Mutating a nanobody against the RQC P-site tRNA stabilizing factor

The starting design is a 120-residue nanobody with no reliably predicted position on its target, the RQC P-site tRNA stabilizing factor. All structures and binding outcomes here come from a prediction model and are not measurements.

Target sequence: MRIDKFLKNSRIIKRRTVAKEACEQGRVLVNGKIAKPGTLVNVGDIIEINFGTRTMKIEVLQLLEHVTKDNAHNMYNII

Starting nanobody: DVQLVESGGGLVQAGGSLRLSCAASGFIPNTLIMYWGRQAPGKGREWVSDILTSTGRTYYASSVKGRFTISRDNAKNTLYLQMNNLKPEDTALYYCVKAYIDNGSFGEVWGQGTQVTVSS

Here is the predicted structure of the unmutated complex.
Amino acid sequence: MRIDKFLKNSRIIKRRTVAKEACEQGRVLVNGKIAKPGTLVNVGDIIEINFGTRTMKIEVLQLLEHVTKDNAHNMYNII
Amino acid sequence: DVQLVESGGGLVQAGGSLRLSCAASGFIPNTLIMYWGRQAPGKGREWVSDILTSTGRTYYASSVKGRFTISRDNAKNTLYLQMNNLKPEDTALYYCVKAYIDNGSFGEVWGQGTQVTVSS
């Protein structure tokens, strides 16, 4: 799954265009490497998202195509 | 011009409760995350709790989980932190932060903070 779609589906970043911008600014890392919007992510990957002074670190648990508000958080675990 | 103003701090005995408020005085487009941090005297900043704006999901530092509750009132543009069973180690300057993207640029808005002092 593309990282920009993952961030949108997991609802960590509400809009896919905003997720793409975050990647282009170098704020998203996948397994320690700066991600492009099209970077593929898999179960077990570690994603870091830089919100300025707050860095959120997550592990990918599931790649869900059909998400709801209630199941989106099942896609990851905050470390 | 956007400002965050915290209130609700004060002096309280151990085991007591306080409710902090963080009122925003302007529009912040595309807010991604809102959080409470704290800074004890002579220590670095510590993240306390956050809320993702997209889902309303809340997360807590292990030191406060089960005692503190973050919430928001979107109609009042206000972020809250309910602090229960307060301990002397919770003594700190508490501040709120909103992180956002506006016109392709990342930004943060910071409050000045509200002092919480917990006596033994």

Residues are numbered sequentially along each chain, without an antibody numbering scheme. Every mutation is in the nanobody, and each variant is made from the running best and compared with it.

The first variant, I101F, puts an aromatic ring in place of Ile101 in CDR3, whose contacts are unknown without a settled pose. The result is a large predicted gain, and it becomes the running best. Phe101 lies against Val18 and Glu21 on a target helix. Its broad ring probably covers the valine and the carbon stem of the glutamate better than a branched side chain can.

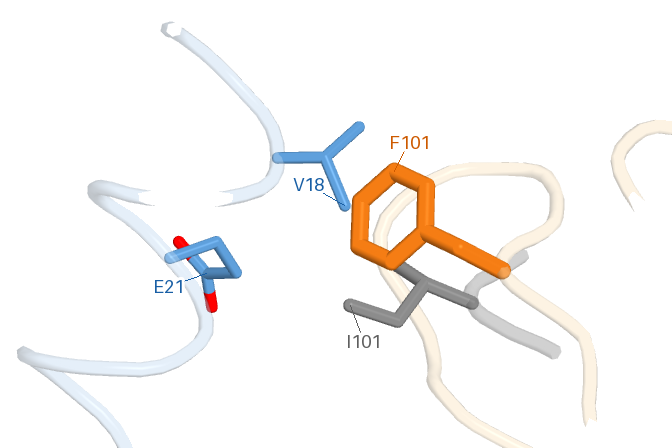
I101F beside target Val18 and Glu21, with the old side chain gray, the new one orange and target residues blue. Here and below, any dashes link polar atoms that lie close in one sampled model; some don't hold up in repeat predictions, and the text doesn't count them.

I33S and E108F come together. Ile33 in CDR1 rests on target Phe51, while Glu108 in CDR3 lies along target Gly52 and Thr53, hydrogen bonding to the threonine's backbone and side chain. The variant ranks far worse, and the model cannot place it with confidence. Losing either the nonpolar contact or the hydrogen bonds could be responsible.

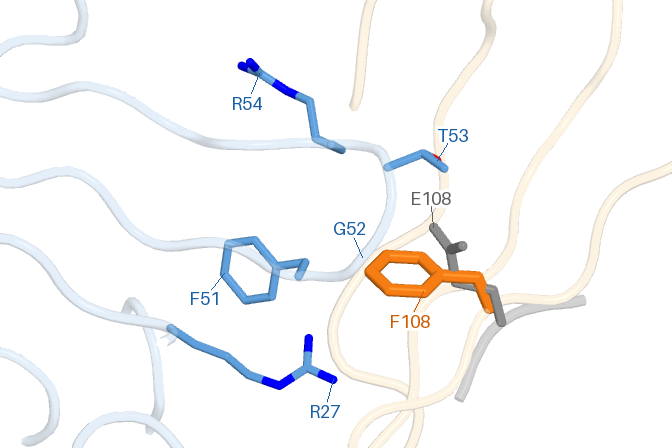
E108F laid onto the earlier pose, near target Phe51, Gly52 and Thr53.

I33A alone trims the isoleucine that meets target Phe51 to a methyl group. By the model, this nanobody is far less likely to bind. It adopts a different pose, with Ala33 just grazing target Val18 and Glu21, which suggests that the isoleucine helps set the binder's orientation.

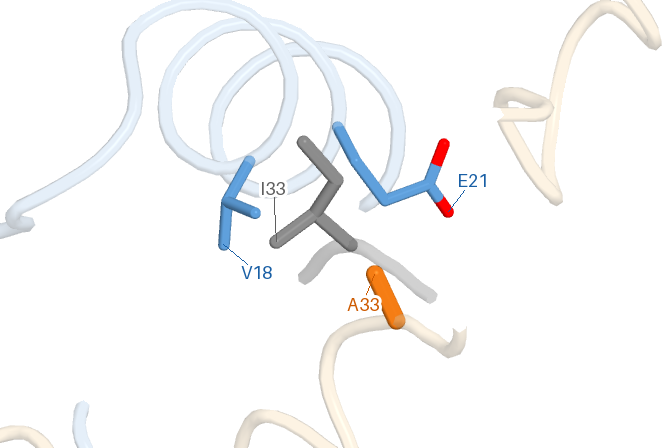
I33A near target Val18 and Glu21, with the old binder laid onto the new pose.

Y59F removes the hydroxyl from Tyr59 in CDR2, which touches target Tyr76 and Ile78 and hydrogen bonds to the former. The ranking is essentially unchanged, and the running best keeps tyrosine. Phe59 retains both neighbors and adds target Met56, while binder Arg57 gains contact with Tyr76 and a hydrogen bond to the target's His73 backbone. These may offset the lost bond.

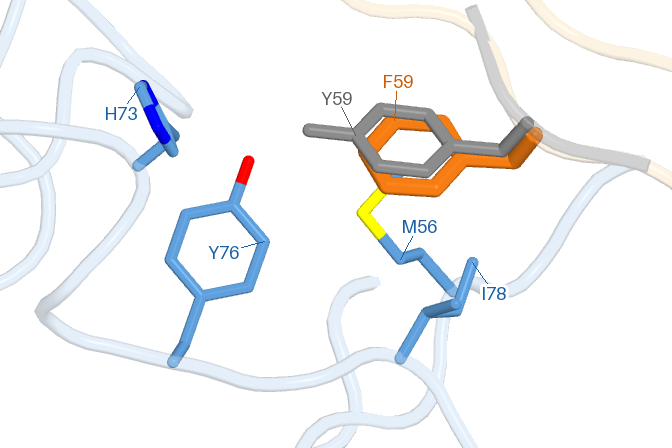
Y59F among target Met56, His73, Tyr76 and Ile78.

D50E lengthens Asp50 in CDR2, the salt bridge partner of target Arg54, by one carbon. It is predicted to impair binding severely, and no reliable pose emerges. Since the charge is unchanged, the likely problem is fitting the longer side chain.

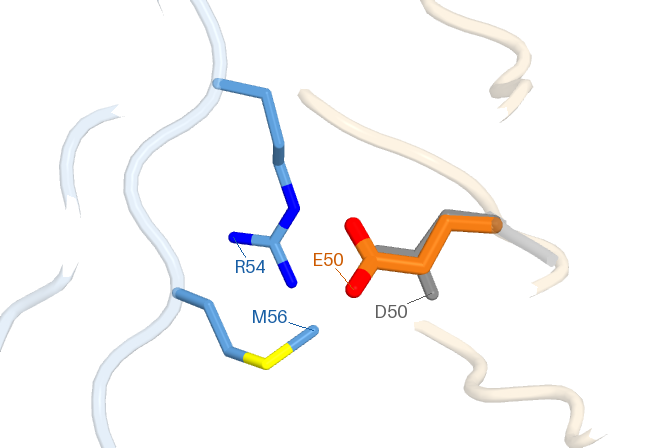
D50E laid onto the earlier pose, beside target Arg54 and Met56.

R57G is paired with F106Y. Arg57 in CDR2 leans on target His73, and Phe106 in CDR3 nestles among target Val18, Glu21, Ala22, Gln25 and Arg27. The predicted loss is large. Gly57 makes no lasting contact, while Tyr106 keeps only Arg27 of those neighbors and hydrogen bonds to the target's Gly52 backbone. Contacts shift elsewhere too, with binder Tyr59 leaving target Tyr76. The added hydroxyl may draw the ring off the helix, though the two mutations are not separated here.

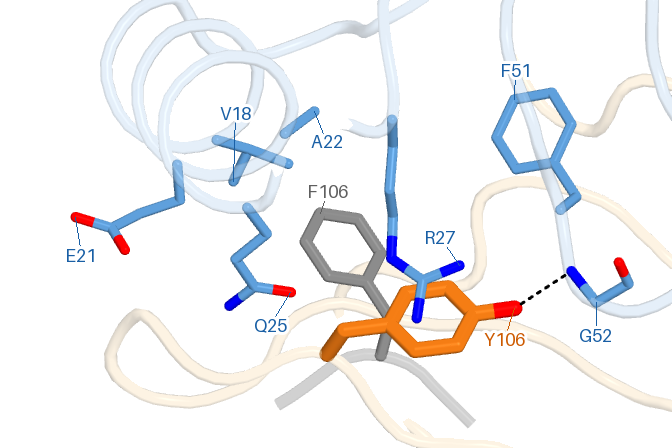
F106Y with target Val18, Glu21, Ala22, Gln25, Arg27 and Gly52.

D50S replaces the aspartate that pairs with target Arg54 with a small, neutral serine. The variant ranks far worse and has no dependable pose. Serine presumably lacks both the charge and the reach to hold the arginine.

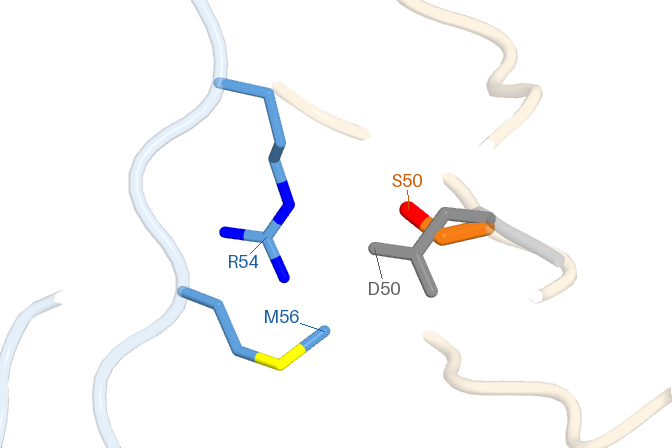
D50S laid onto the earlier pose, near target Arg54 and Met56.

F106K puts lysine in place of the ring lying against the target helix and Arg27. Binding becomes far less likely, by the model, which finds no convincing placement. A flexible, charged chain is probably a poor substitute for a flat nonpolar face, especially beside an arginine.

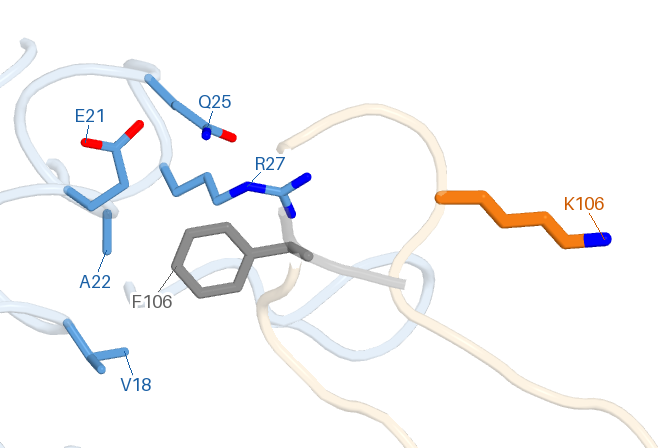
F106K laid onto the earlier pose, among target Val18, Glu21, Ala22, Gln25 and Arg27.

T55M lengthens Thr55 in CDR2, which touches target Arg11. This is a predicted loss. Met55 keeps Arg11 and also reaches target His73 and Tyr76, so the contacts do not explain the result. Touching more of the target does not guarantee a better design.

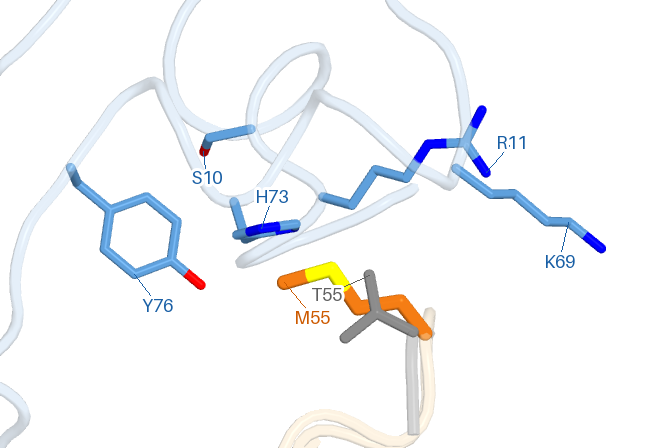
T55M near target Arg11, His73 and Tyr76.

S54D adds a negative charge in CDR2, where Ser54 touches target Arg11 and Lys14 and hydrogen bonds to the Arg11 backbone. It is predicted to improve binding and joins I101F in the running best. Asp54 forms salt bridges with both residues, and its backbone hydrogen bonds to target Lys69. Matching this basic patch with an acid is the likely benefit.

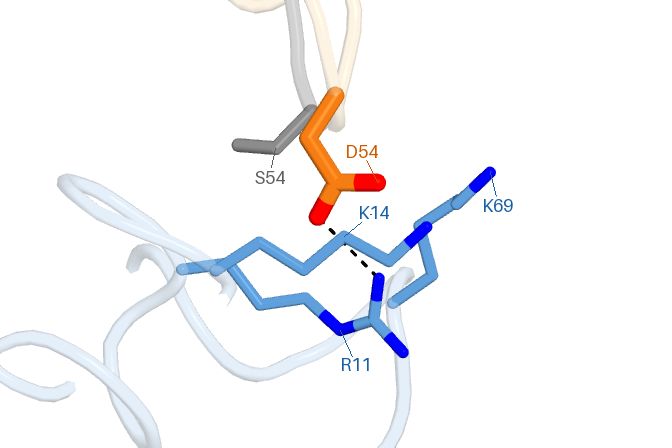
S54D with target Arg11, Lys14 and Lys69.

L32I and D50E alter Leu32 in CDR1, which sits on target Phe51, and the aspartate paired with target Arg54. Together they rank far worse. Both new residues keep those partners, but binder Ala99 loses its contact with Phe51. Small changes of shape may disturb close packing, and the earlier D50E result suggests that L32I need not be the cause.

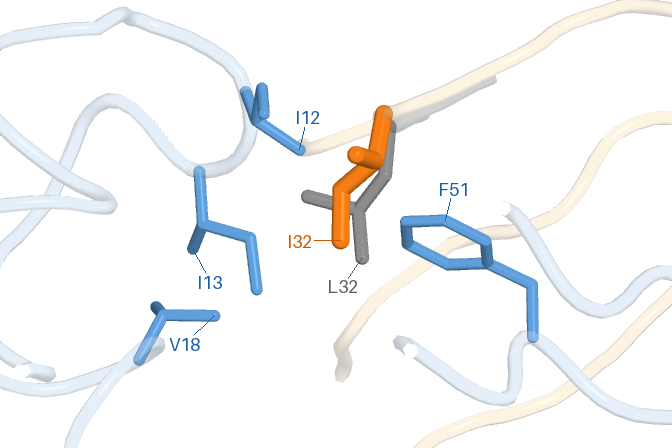
L32I among target Ile12, Ile13, Val18 and Phe51.

D54E extends the aspartate that bridges target Arg11 and Lys14 and bonds through its backbone to Lys69. It is predicted to impair binding. Glu54 holds only Lys14, suggesting that the shorter acid fits this patch better.

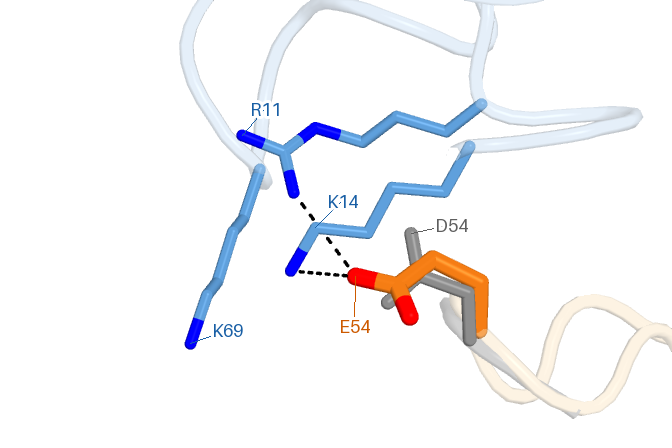
D54E beside target Arg11, Lys14 and Lys69.

T31V in CDR1 and D102S in CDR3 change two residues that have no consistent contact with the target. The pair ranks better, and both mutations enter the running best. Val31 and Ser102 make no consistent contact either, so the interface offers no direct explanation. An effect on loop shape or overall charge is possible, and neither mutation can be credited alone.

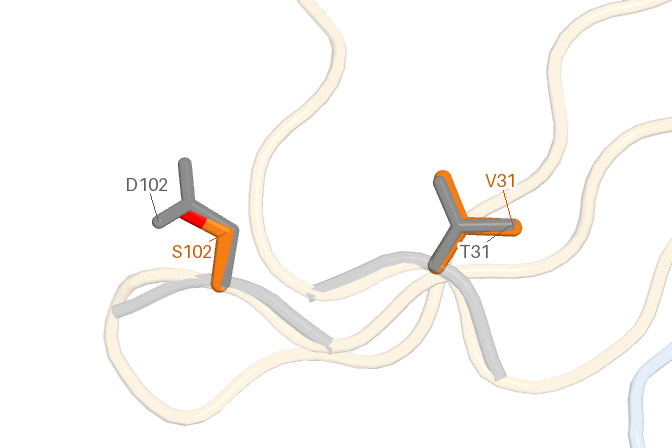
T31V and D102S, with no target residue close enough to draw.

D50Q swaps the acid facing target Arg54 for a longer, neutral amide. The model rates this variant less likely to bind. Gln50 still hydrogen bonds to the arginine, but that apparently does not replace a salt bridge from a short side chain.

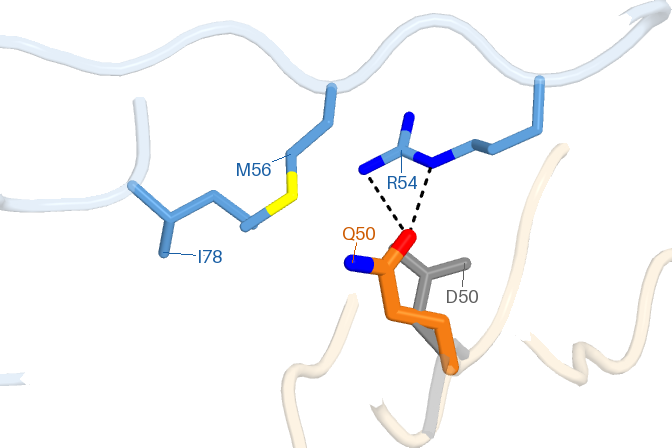
D50Q with target Arg54, Met56 and Ile78.

R57S shortens Arg57, which in the running best both touches and hydrogen bonds to target His73. The prediction is about level, and the mutation is not kept. Ser57 only brushes the histidine, so that contact seems dispensable. This points toward F106Y in the earlier R57G pairing, although glycine may behave differently from serine.

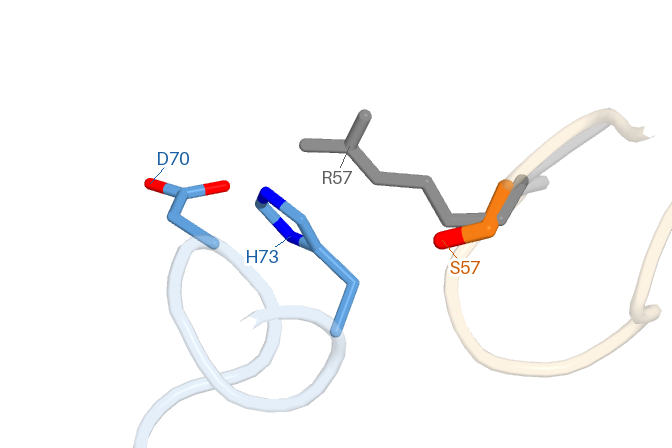
R57S near target Asp70 and His73.

E108Y replaces the glutamate that lies along target Gly52 and hydrogen bonds to Thr53. A large predicted loss follows. Tyr108 touches Gly52 but gives up Thr53, and binder Gly104 and Tyr59 lose their respective contacts with target Gln25 and Met56. New hydrogen bonds from binder Tyr35 to the target backbone do not compensate. The ring probably cannot reproduce the carboxylate's hold on this loop.

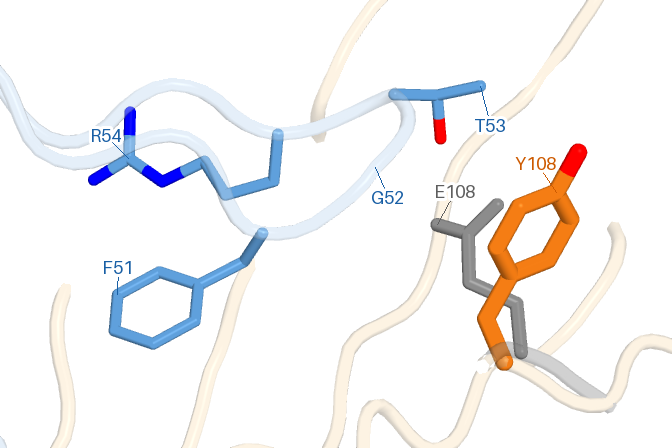
E108Y beside target Phe51, Gly52, Thr53 and Arg54.

I33F and Y35D both change CDR1, where Ile33 meets target Phe51, and Tyr35 hydrogen bonds to target Thr53 and lies against Arg54. The variant ranks far worse. Phe33 keeps Phe51 and reaches target Ile12, while Asp35 bonds to Thr53 but leaves Arg54. Binder Leu52 loses target Ile12 and Met56, and binder Ala99 loses Phe51. Crowding by the new ring, removal of the tyrosine ring, or both may be responsible.

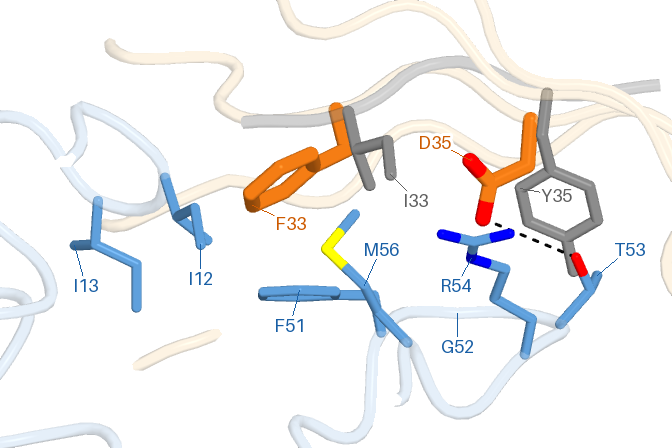
I33F and Y35D with target Ile12, Phe51, Thr53, Arg54 and Met56.

D50Y and F101L replace the acid paired with target Arg54 and the ring covering target Val18 and Glu21. They are predicted to impair binding greatly, leaving no trustworthy pose. Either could contribute, since other replacements of Asp50 fare poorly and leucine resembles the starting isoleucine at 101.

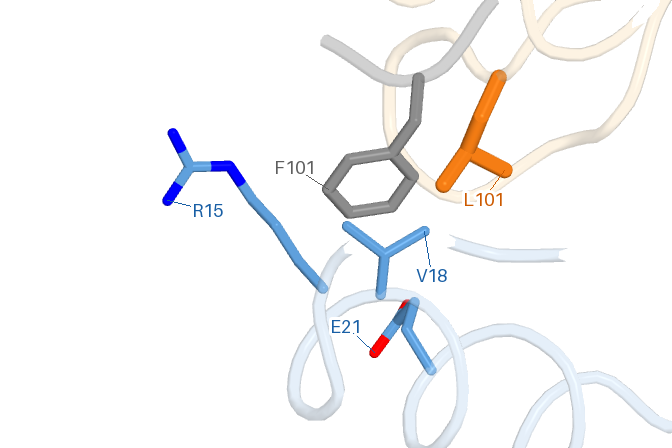
F101L near target Arg15, Val18 and Glu21.

D54E returns, now in the presence of Val31 and Ser102, again replacing the aspartate that engages target Arg11, Lys14 and Lys69. It ranks worse. This time Glu54 keeps both salt bridges, yet the backbone hydrogen bond to Lys69 is missing, as before. That shared loss suggests that local geometry matters as well as charge.

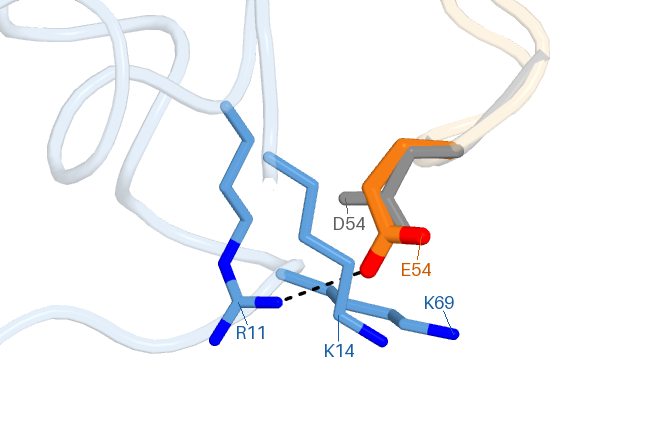
D54E with target Arg11, Lys14 and Lys69.

The best design overall carries T31V, S54D, I101F and D102S. It ranks far better than the start and has a confidently predicted interface.

Final nanobody: DVQLVESGGGLVQAGGSLRLSCAASGFIPNVLIMYWGRQAPGKGREWVSDILTDTGRTYYASSVKGRFTISRDNAKNTLYLQMNNLKPEDTALYYCVKAYFSNGSFGEVWGQGTQVTVSS

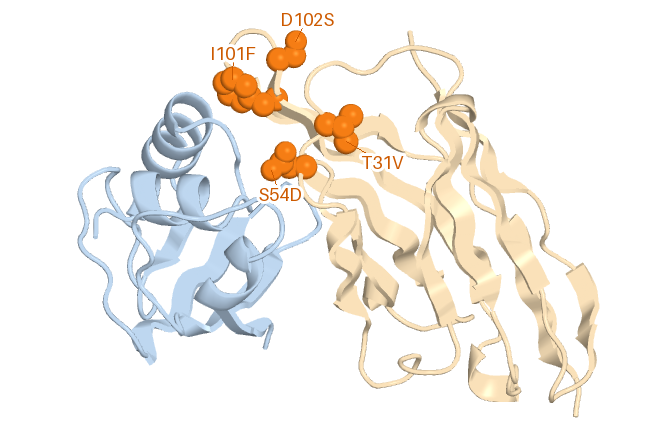
The final complex, with the target pale blue, the binder pale orange and side chains that differ from the start as orange spheres.

Against this target, the predictions favor closely fitted nonpolar contacts combined with well-placed acids. Phenylalanines at binder positions 101 and 106 cover the target helix around Val18 and Glu21, while binder Leu32, Ile33 and Ala99 gather around target Phe51. Aspartate is preferred at 50, facing target Arg54, and at 54, facing target Arg11 and Lys14. Glutamate at 108 supplies hydrogen bonds to target Thr53. Binder Tyr35 and the framework residues Trp47 and Trp110 also meet the target's Thr53 and Arg54 loop, and binder Leu52 covers target Ile12 and Met56, though none of these is tested alone. There is more freedom at 57, which tolerates serine, and at 59, which tolerates phenylalanine.

The predictions disfavor lengthening or neutralizing the two aspartates, shrinking Ile33, and placing lysine at 106, an aromatic ring at 108 or methionine at 55. They reward side chains whose length and shape fit the site, and matching the charge or adding contacts is not enough by itself.